The target is an HP0268 domain-containing protein from Helicobacter.

Target sequence: MDIKLAREHINQKPVKIAIKKLEEMLEAKKTDIFYCDKENSHKEITNLIEYFAKKGKHAYCREVRYGLDEGDYMYEIHIM

Starting antibody Fv, numbered sequentially along each chain: VH: EVQLQESGPSLVKPSQTLSLTCSVTGDDIFFHYDNWIRKFPGNKLEYMGYIDTLDETSYNPSLESRISITRDTSKNQYYLQLNSVTTEDTATYFCARLPYPQKVFYWGQGTTLTVSS VL: QAVVTQESALTTSPGETVTLTCRSSTGAIGEGHYINWVQEKPDHLFTGLIGGTQTRRPGVPARFSGSLIGDKAALTITGAQTEDEAIYFCALYYDDLSVFGGGTKLTVL

The predicted pose of the binder on its target:
């Protein structure tokens, strides 16, 4: 199961990472907030949330905006 | 607060390789793109390139034959290598990043390189 | 291949509103374009001001605002202060890289 990490610019191809690898990096870096690209489907976001729920953690997702255009957003993920 | 600090030599001879380090504190480089920019005498800025979250790079075409950007996420550092330098590579070199969510540039203090024989 | 053009110099006075512009050789700046504004003060002190055309970096004074005006991106300083004397660069993301303008030297007298 993969998730798309946030991009610097929308014309770049989103970088995909396996959720297991992402978990390893979050733990190694002691980081609980990260950003995912808008091109993640509802299912992909749900898979991410469920992955951490099986580990006894709560992942919540909110849309954050960084520009004027309707498409200038990404997902902020907080693992609690 | 995110902070970036460049380090490396201040003087390099023509035909040598320039090697610079960017040390990042206050944020983890794994989750972001990491950029190099230089400023020439006379106020001209040149974007040099970036390395992405899976270590894939994109370089300014004018530099593509000579440039290499790499990183070590365990040290929270990323690196610039520029081969076969000439006096036209004399510039101040900056590392820069666009932290999320705002994606506004944070710059290092810069390190000035002179290429001279 | 893109060329980004800015005014070479502008002069204003404390308390006045000044607008710096940024134009692209590739066409009108608008939807789908990302403009960053950066301030340079003496000794290579670069501060990012605006990203995504209008998003202000946390801690940047509210007198700085970014917008689109016609075919151009604009940085407006509402109520300029003497410490705003600096060189201002815009950067346009184009063709997988950022392209910088030549910079505008703002003088505040």

All structures and outcomes here are computed predictions, plausible but untested by experiment.

## Design 1: VH Y33K

With VH Y33K, predicted binding is much weaker than for the starting Fv, our first working design. VH Tyr33 in CDR-H1 lies against target Arg7, Glu8 and Gln12, whereas the lysine variant cannot be placed reliably. Lysine could in principle pair with target Glu8, but probably cannot replace the ring's broad packing surface.

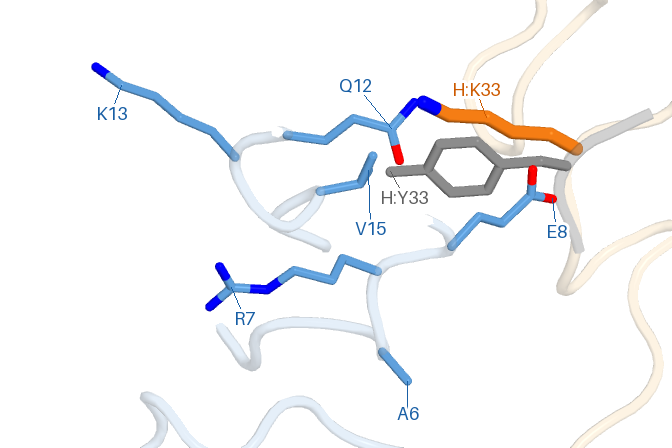
VH Y33K near target Arg7, Glu8 and Gln12, with the old side chain gray, the new one orange and target residues blue. Only one of the repeated predictions is pictured each time, with dashes for its possible hydrogen bonds; the text counts only contacts that most of the models share.

## Design 2: VH D52M/L98H, VL Y93F

Combining VH D52M/L98H with VL Y93F sharply lowers predicted affinity. Originally, VH Asp52 touches target Val15, VH Leu98 meets target Glu8, and VL Tyr93 hydrogen-bonds to target Gln12. Phenylalanine cannot make that bond, but without a dependable model of the new complex, the cause stays open.

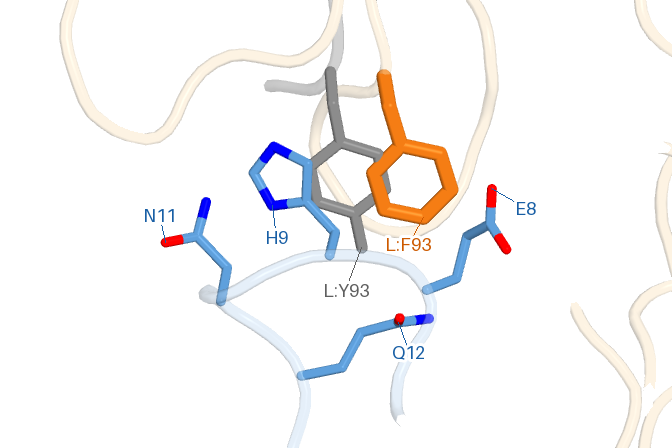
VL Y93F beside target His9, Asn11 and Gln12.

## Design 3: VH P101I, VL E31Y/Y34F

VH P101I with VL E31Y/Y34F is predicted to bind worse. In a shifted pose, VH Ile101 meets target Tyr66 and Met74 instead of Tyr35 and Val64, and VL Tyr31 finds no lasting partner. VL Phe34 lacks the hydroxyl that bonded to target Tyr66 and Asp72, which may contribute to the loss.

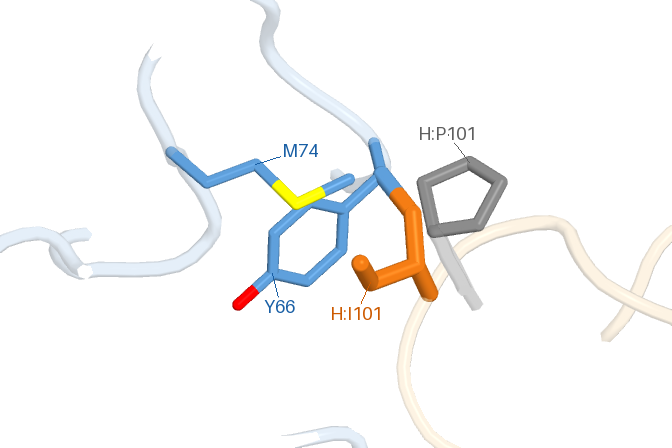
VH P101I near target Tyr66 and Met74, with the old binder overlaid on the new pose.

## Design 4: VH Y33K, VL E31N/G32R/G52F

When VH Y33K is joined by VL E31N/G32R/G52F, predicted binding is greatly reduced. No credible pose emerges, although VL Asn31 removes a negative charge near target Asp69 and both glycines had little or no contact. VH Y33K alone behaved similarly and may be explanation enough.

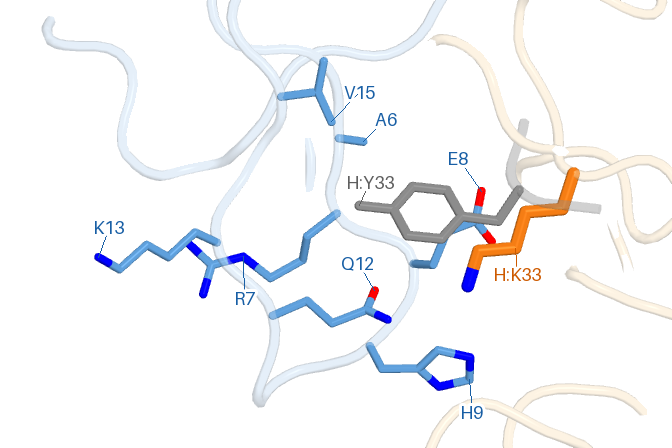
VH Y33K among target Arg7, Glu8, His9 and Gln12.

## Design 5: VH F31Y, VL T53Y/D96F

For VH F31Y plus VL T53Y/D96F, predicted affinity is far lower. VH Phe31 rests against target Leu26, Thr31 and Phe34, a largely nonpolar patch where a hydroxyl could be costly to bury. The VL substitutions add rings where contact was minimal, and the pose is too uncertain to separate these effects.

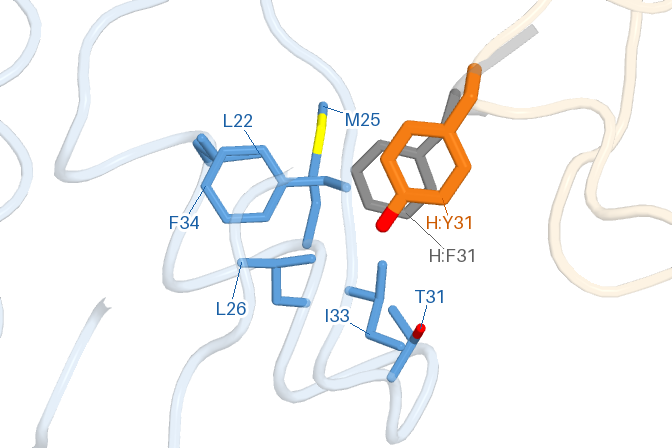
VH F31Y near target Leu26, Thr31 and Phe34.

## Design 6: VH T53Y, VL Q54S/Y93M

With VH T53Y and VL Q54S/Y93M, predicted binding is stronger, and this becomes the working design. In CDR-H2, VH Thr53 touched only target Leu5; the longer tyrosine also reaches target Val15 and hydrogen-bonds to the target Ala6 backbone. VL Ser54 retains contact with target Leu68, while VL Met93 keeps target His9 but gives up the bond to target Gln12. The added reach of VH Tyr53 is a plausible source of the gain, though it is not isolated.

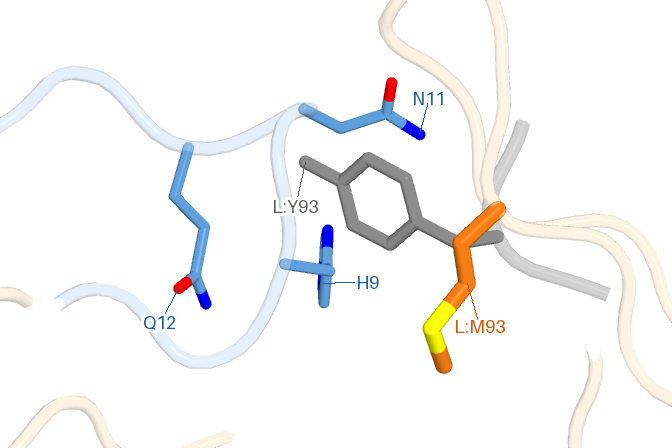
VL Y93M beside target His9, Asn11 and Gln12.

## Design 7: VH D28Y/L98V, VL T55F

Adding VH D28Y/L98V and VL T55F makes predicted binding much weaker. The substitutions remove the VH Asp28 salt bridge to target Lys29, shorten VH Leu98 beside target Glu8, and eliminate the VL Thr55 hydroxyl that bonds to the target Tyr66 backbone. Any could matter, as the new complex cannot be modelled with confidence.

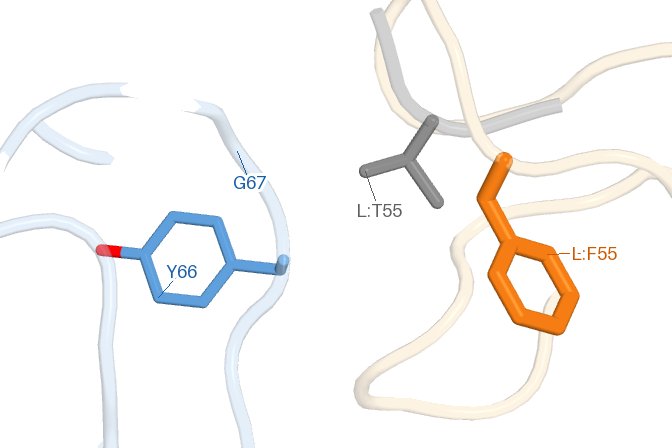
VL T55F next to target Tyr66 and Gly67.

## Design 8: VH F31Q

VH F31Q alone decreases predicted affinity. The ring contacted target Met25, Leu26, Lys29 and Thr31; glutamine instead lies along target Phe34 and Tyr35, bonding to the latter's backbone. The binder shifts and VH Asp28 loses its salt bridge, so the new hydrogen bond apparently does not cover the losses here.

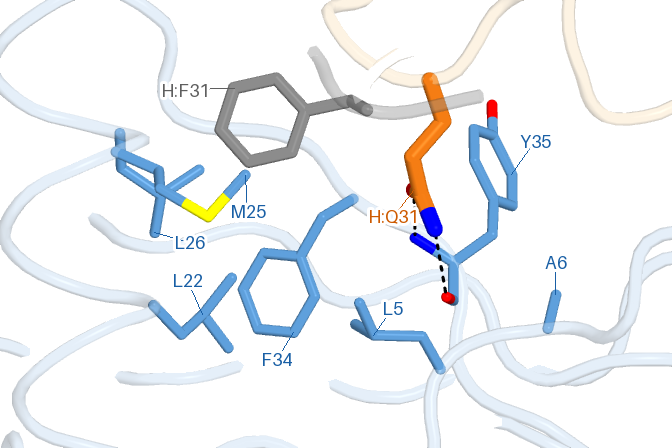
VH F31Q with target Met25, Leu26, Phe34 and Tyr35.

## Design 9: VH F30H/K103R, VL G51L

VH F30H/K103R together with VL G51L is predicted to bind far worse. In CDR-H3, VH Lys103 bonded to the target Arg7 backbone and lay against target Glu8, Tyr66 and Met74. Arginine only grazes target Glu8, suggesting that shape matters as well as charge. However, VH His30 also loses target Met25, and VL Leu51 adds framework bulk with little contact.

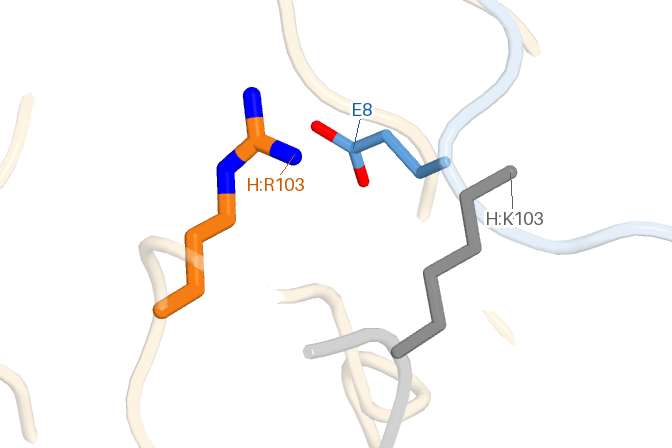
VH K103R near target Glu8, with the old binder superimposed on the new pose.

## Design 10: VL E31T

VL E31T improves predicted binding and joins the working design. The CDR-L1 glutamate sat against target Asp69, putting two acids together. Threonine keeps the contact and adds a hydrogen bond, so the gain probably comes from replacing a like charge with a neutral donor.

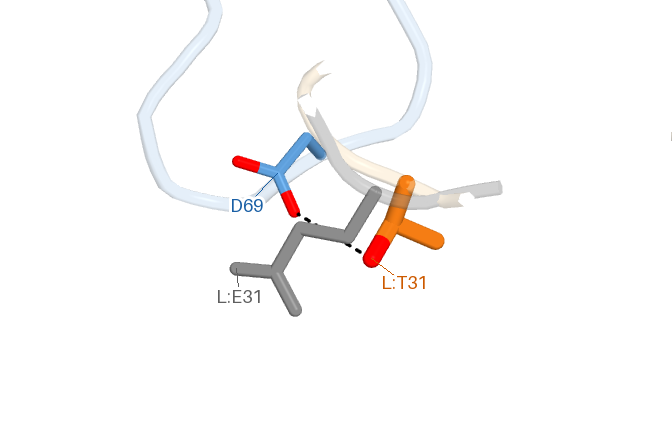
VL E31T beside target Asp69.

## Design 11: VH Y33S/Y100G, VL Y34H/D96N

With VH Y33S/Y100G and VL Y34H/D96N, predicted affinity falls steeply. Three interface tyrosines go at once: VH Tyr33 by target Arg7 and Gln12, VH Tyr100 by target Tyr35 and Met74, and VL Tyr34 by target His9 and Tyr66. VL Asp96 bonded to target Asn11 through its backbone, which asparagine could preserve. Lost packing seems likely, but there is no trustworthy pose to check.

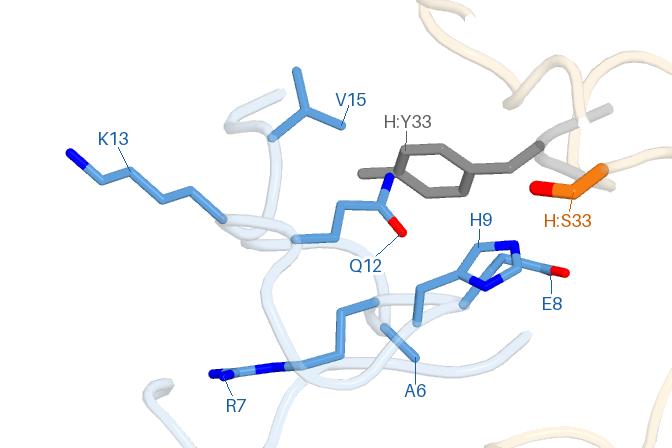
VH Y33S near target Arg7, Glu8, Gln12 and Lys13.

## Design 12: VH I29E/F31Q/Y100I, VL G32S

VH I29E/F31Q/Y100I with VL G32S increases predicted affinity, and all four enter the working design. VH Gln31 again bonds to the target Tyr35 backbone, and the pose shifts at the expense of the VH Asp28 salt bridge. VH Phe30 picks up target Leu26, Thr31 and Phe34, partly taking over from the departed ring. VH Ile100 loses the tyrosine's hydrogen bond but still contacts target Ala6, Arg7, Tyr35 and Met74. VH Glu29 and VL Ser32 make little or no contact.

VH F31Q was unfavorable alone, so its companions either outweigh its cost or help accommodate it. The contacts do not settle which.

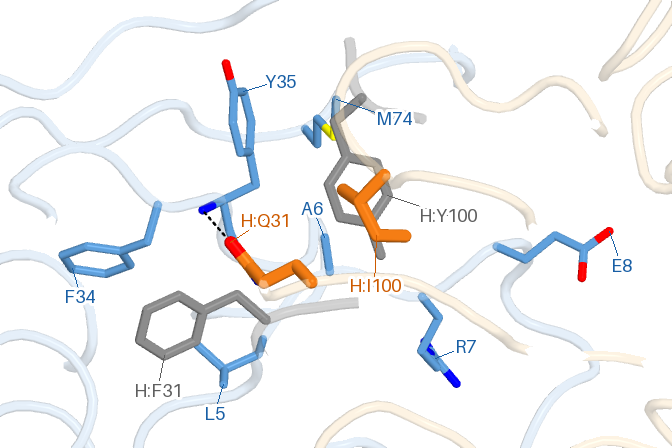
VH Y100I and F31Q with target Ala6, Arg7, Phe34, Tyr35 and Met74.

## Design 13: VH D28S/F30L, VL Y34E

For VH D28S/F30L with VL Y34E, predicted binding is reduced. VH Leu30 keeps the ring's partners, and hydrogen bonds involving backbone atoms link VH Ser28 to target Thr31, VH Leu30 to target Ile33, and VL Glu34 to target Ile10. Yet the binder moves, and VH Tyr33 loses its packing against target Arg7 and Gln12, which may outweigh those bonds.

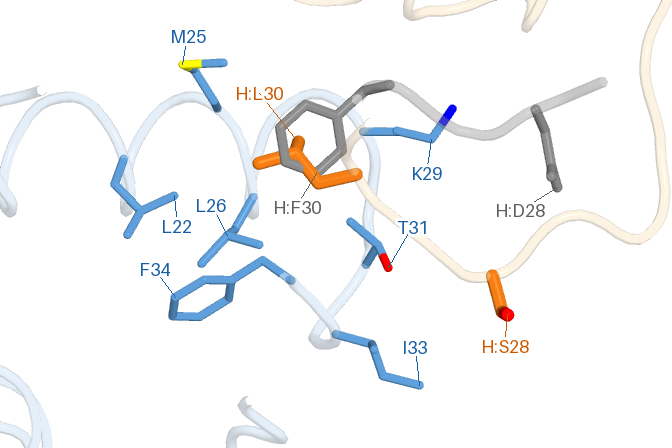
VH F30L and D28S near target Leu26, Thr31, Ile33 and Phe34.

## Design 14: VH P101A

VH P101A gives much lower predicted affinity. Alanine still touches target Tyr35, so the local contact does not explain it. Proline may hold CDR-H3 in shape, which would fit the losses elsewhere: VH Tyr33 leaves target Arg7, and VH Leu54 leaves target Ile17.

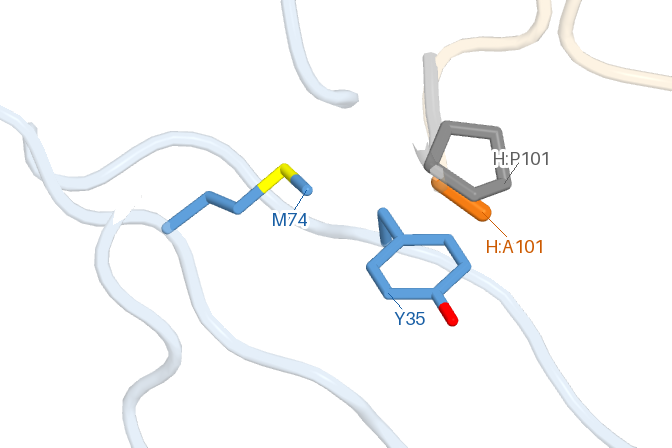
VH P101A beside target Tyr35 and Met74.

## Design 15: VL M93W

The VL M93W variant is predicted to bind much worse. In CDR-L3, tryptophan keeps target His9 and Gln12 but trades target Asn11 for Glu8, and nearby VL Asp96 loses its backbone bond to target Asn11. The rigid indole probably fits this loop less well than flexible methionine.

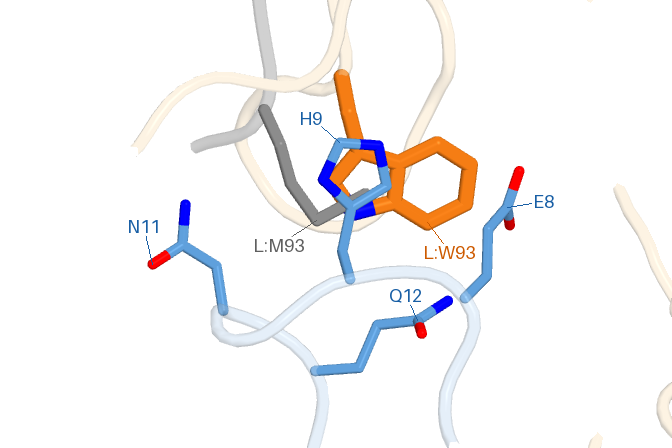
VL M93W with target Glu8, His9, Asn11 and Gln12.

## Design 16: VL Y34E

With VL Y34E alone, predicted binding is far weaker. Tyrosine lay against target Glu8 and His9; glutamate hydrogen-bonds to target Tyr66 but comes close to target Asp72. Charge repulsion and lost aromatic packing are likely costs. The smaller drop in design 13 may reflect its different pose.

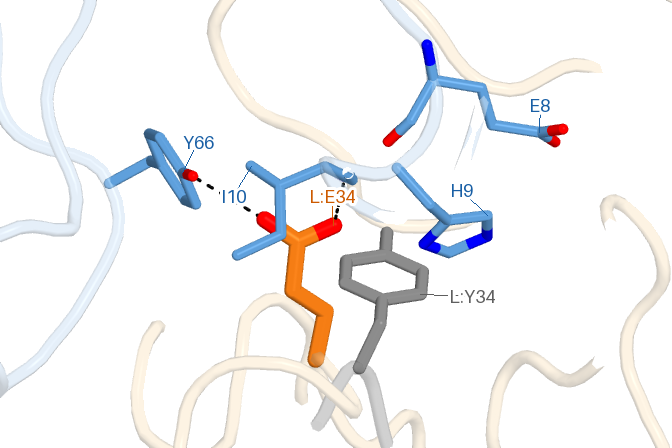
VL Y34E near target Glu8, His9, Ile10 and Tyr66.

## Design 17: VH D52N/Y53S/P101L/F105W

VH D52N/Y53S/P101L/F105W lowers predicted affinity. VH Ser53 gives up the tyrosine's contacts with target Leu5, Ala6 and Val15, and VH Trp105 only brushes target Glu8, where phenylalanine made firmer contact. VH Asn52 and Leu101 keep much the same partners. This fits a useful role for VH Tyr53 without proving it.

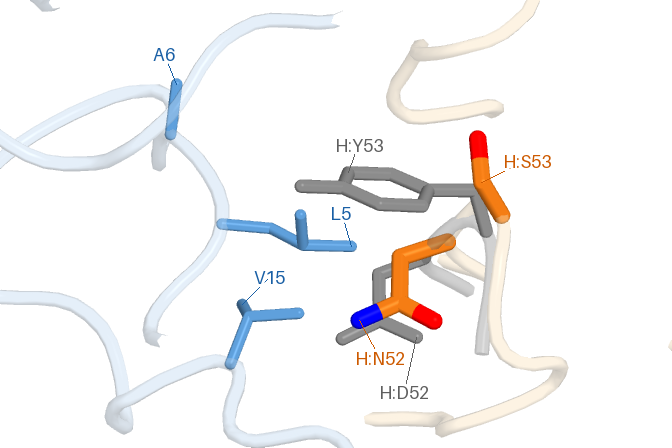
VH Y53S and D52N near target Leu5, Ala6 and Val15.

## What the predictions favor

Design 12 is the best overall, with far stronger predicted binding than the start. It carries VH I29E/F31Q/T53Y/Y100I and VL E31T/G32S/Q54S/Y93M.

Final sequence: VH: EVQLQESGPSLVKPSQTLSLTCSVTGDDEFQHYDNWIRKFPGNKLEYMGYIDYLDETSYNPSLESRISITRDTSKNQYYLQLNSVTTEDTATYFCARLPIPQKVFYWGQGTTLTVSS VL: QAVVTQESALTTSPGETVTLTCRSSTGAIGTSHYINWVQEKPDHLFTGLIGGTSTRRPGVPARFSGSLIGDKAALTITGAQTEDEAIYFCALMYDDLSVFGGGTKLTVL

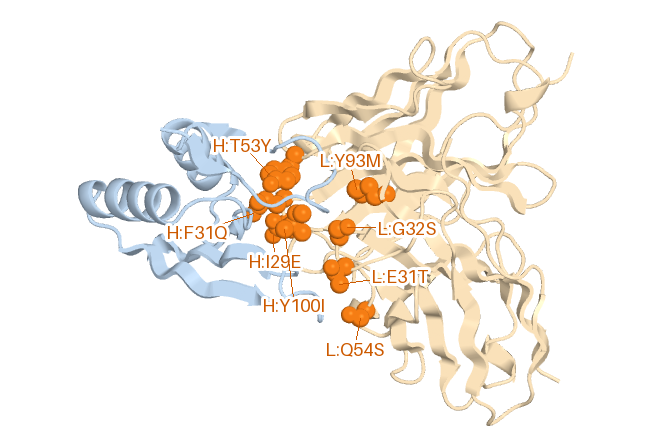
The final complex, with the target pale blue, the binder pale orange and side chains that differ from the start as orange spheres.

The predictions favor close packing around the target loop from Leu5 to Val15: tyrosines at VH 33, VH 53 and VL 34, methionine at VL 93, and VH Lys103 bonding to the loop's backbone. Toward the target's helix and strands, they favor a hydrophobic VH Phe30 over target Met25, Leu26 and Phe34, with VH Ile100 and Pro101 against target Tyr35. VH Gln31 adds a backbone bond there, but is favored only alongside its companion substitutions.

The same predictions argue against acids at VL 31 and VL 34, near target Asp69 and Asp72, and against lysine at VH 33, alanine at VH 101 or tryptophan at VL 93. They also caution against gaining a hydrogen bond at the price of established packing.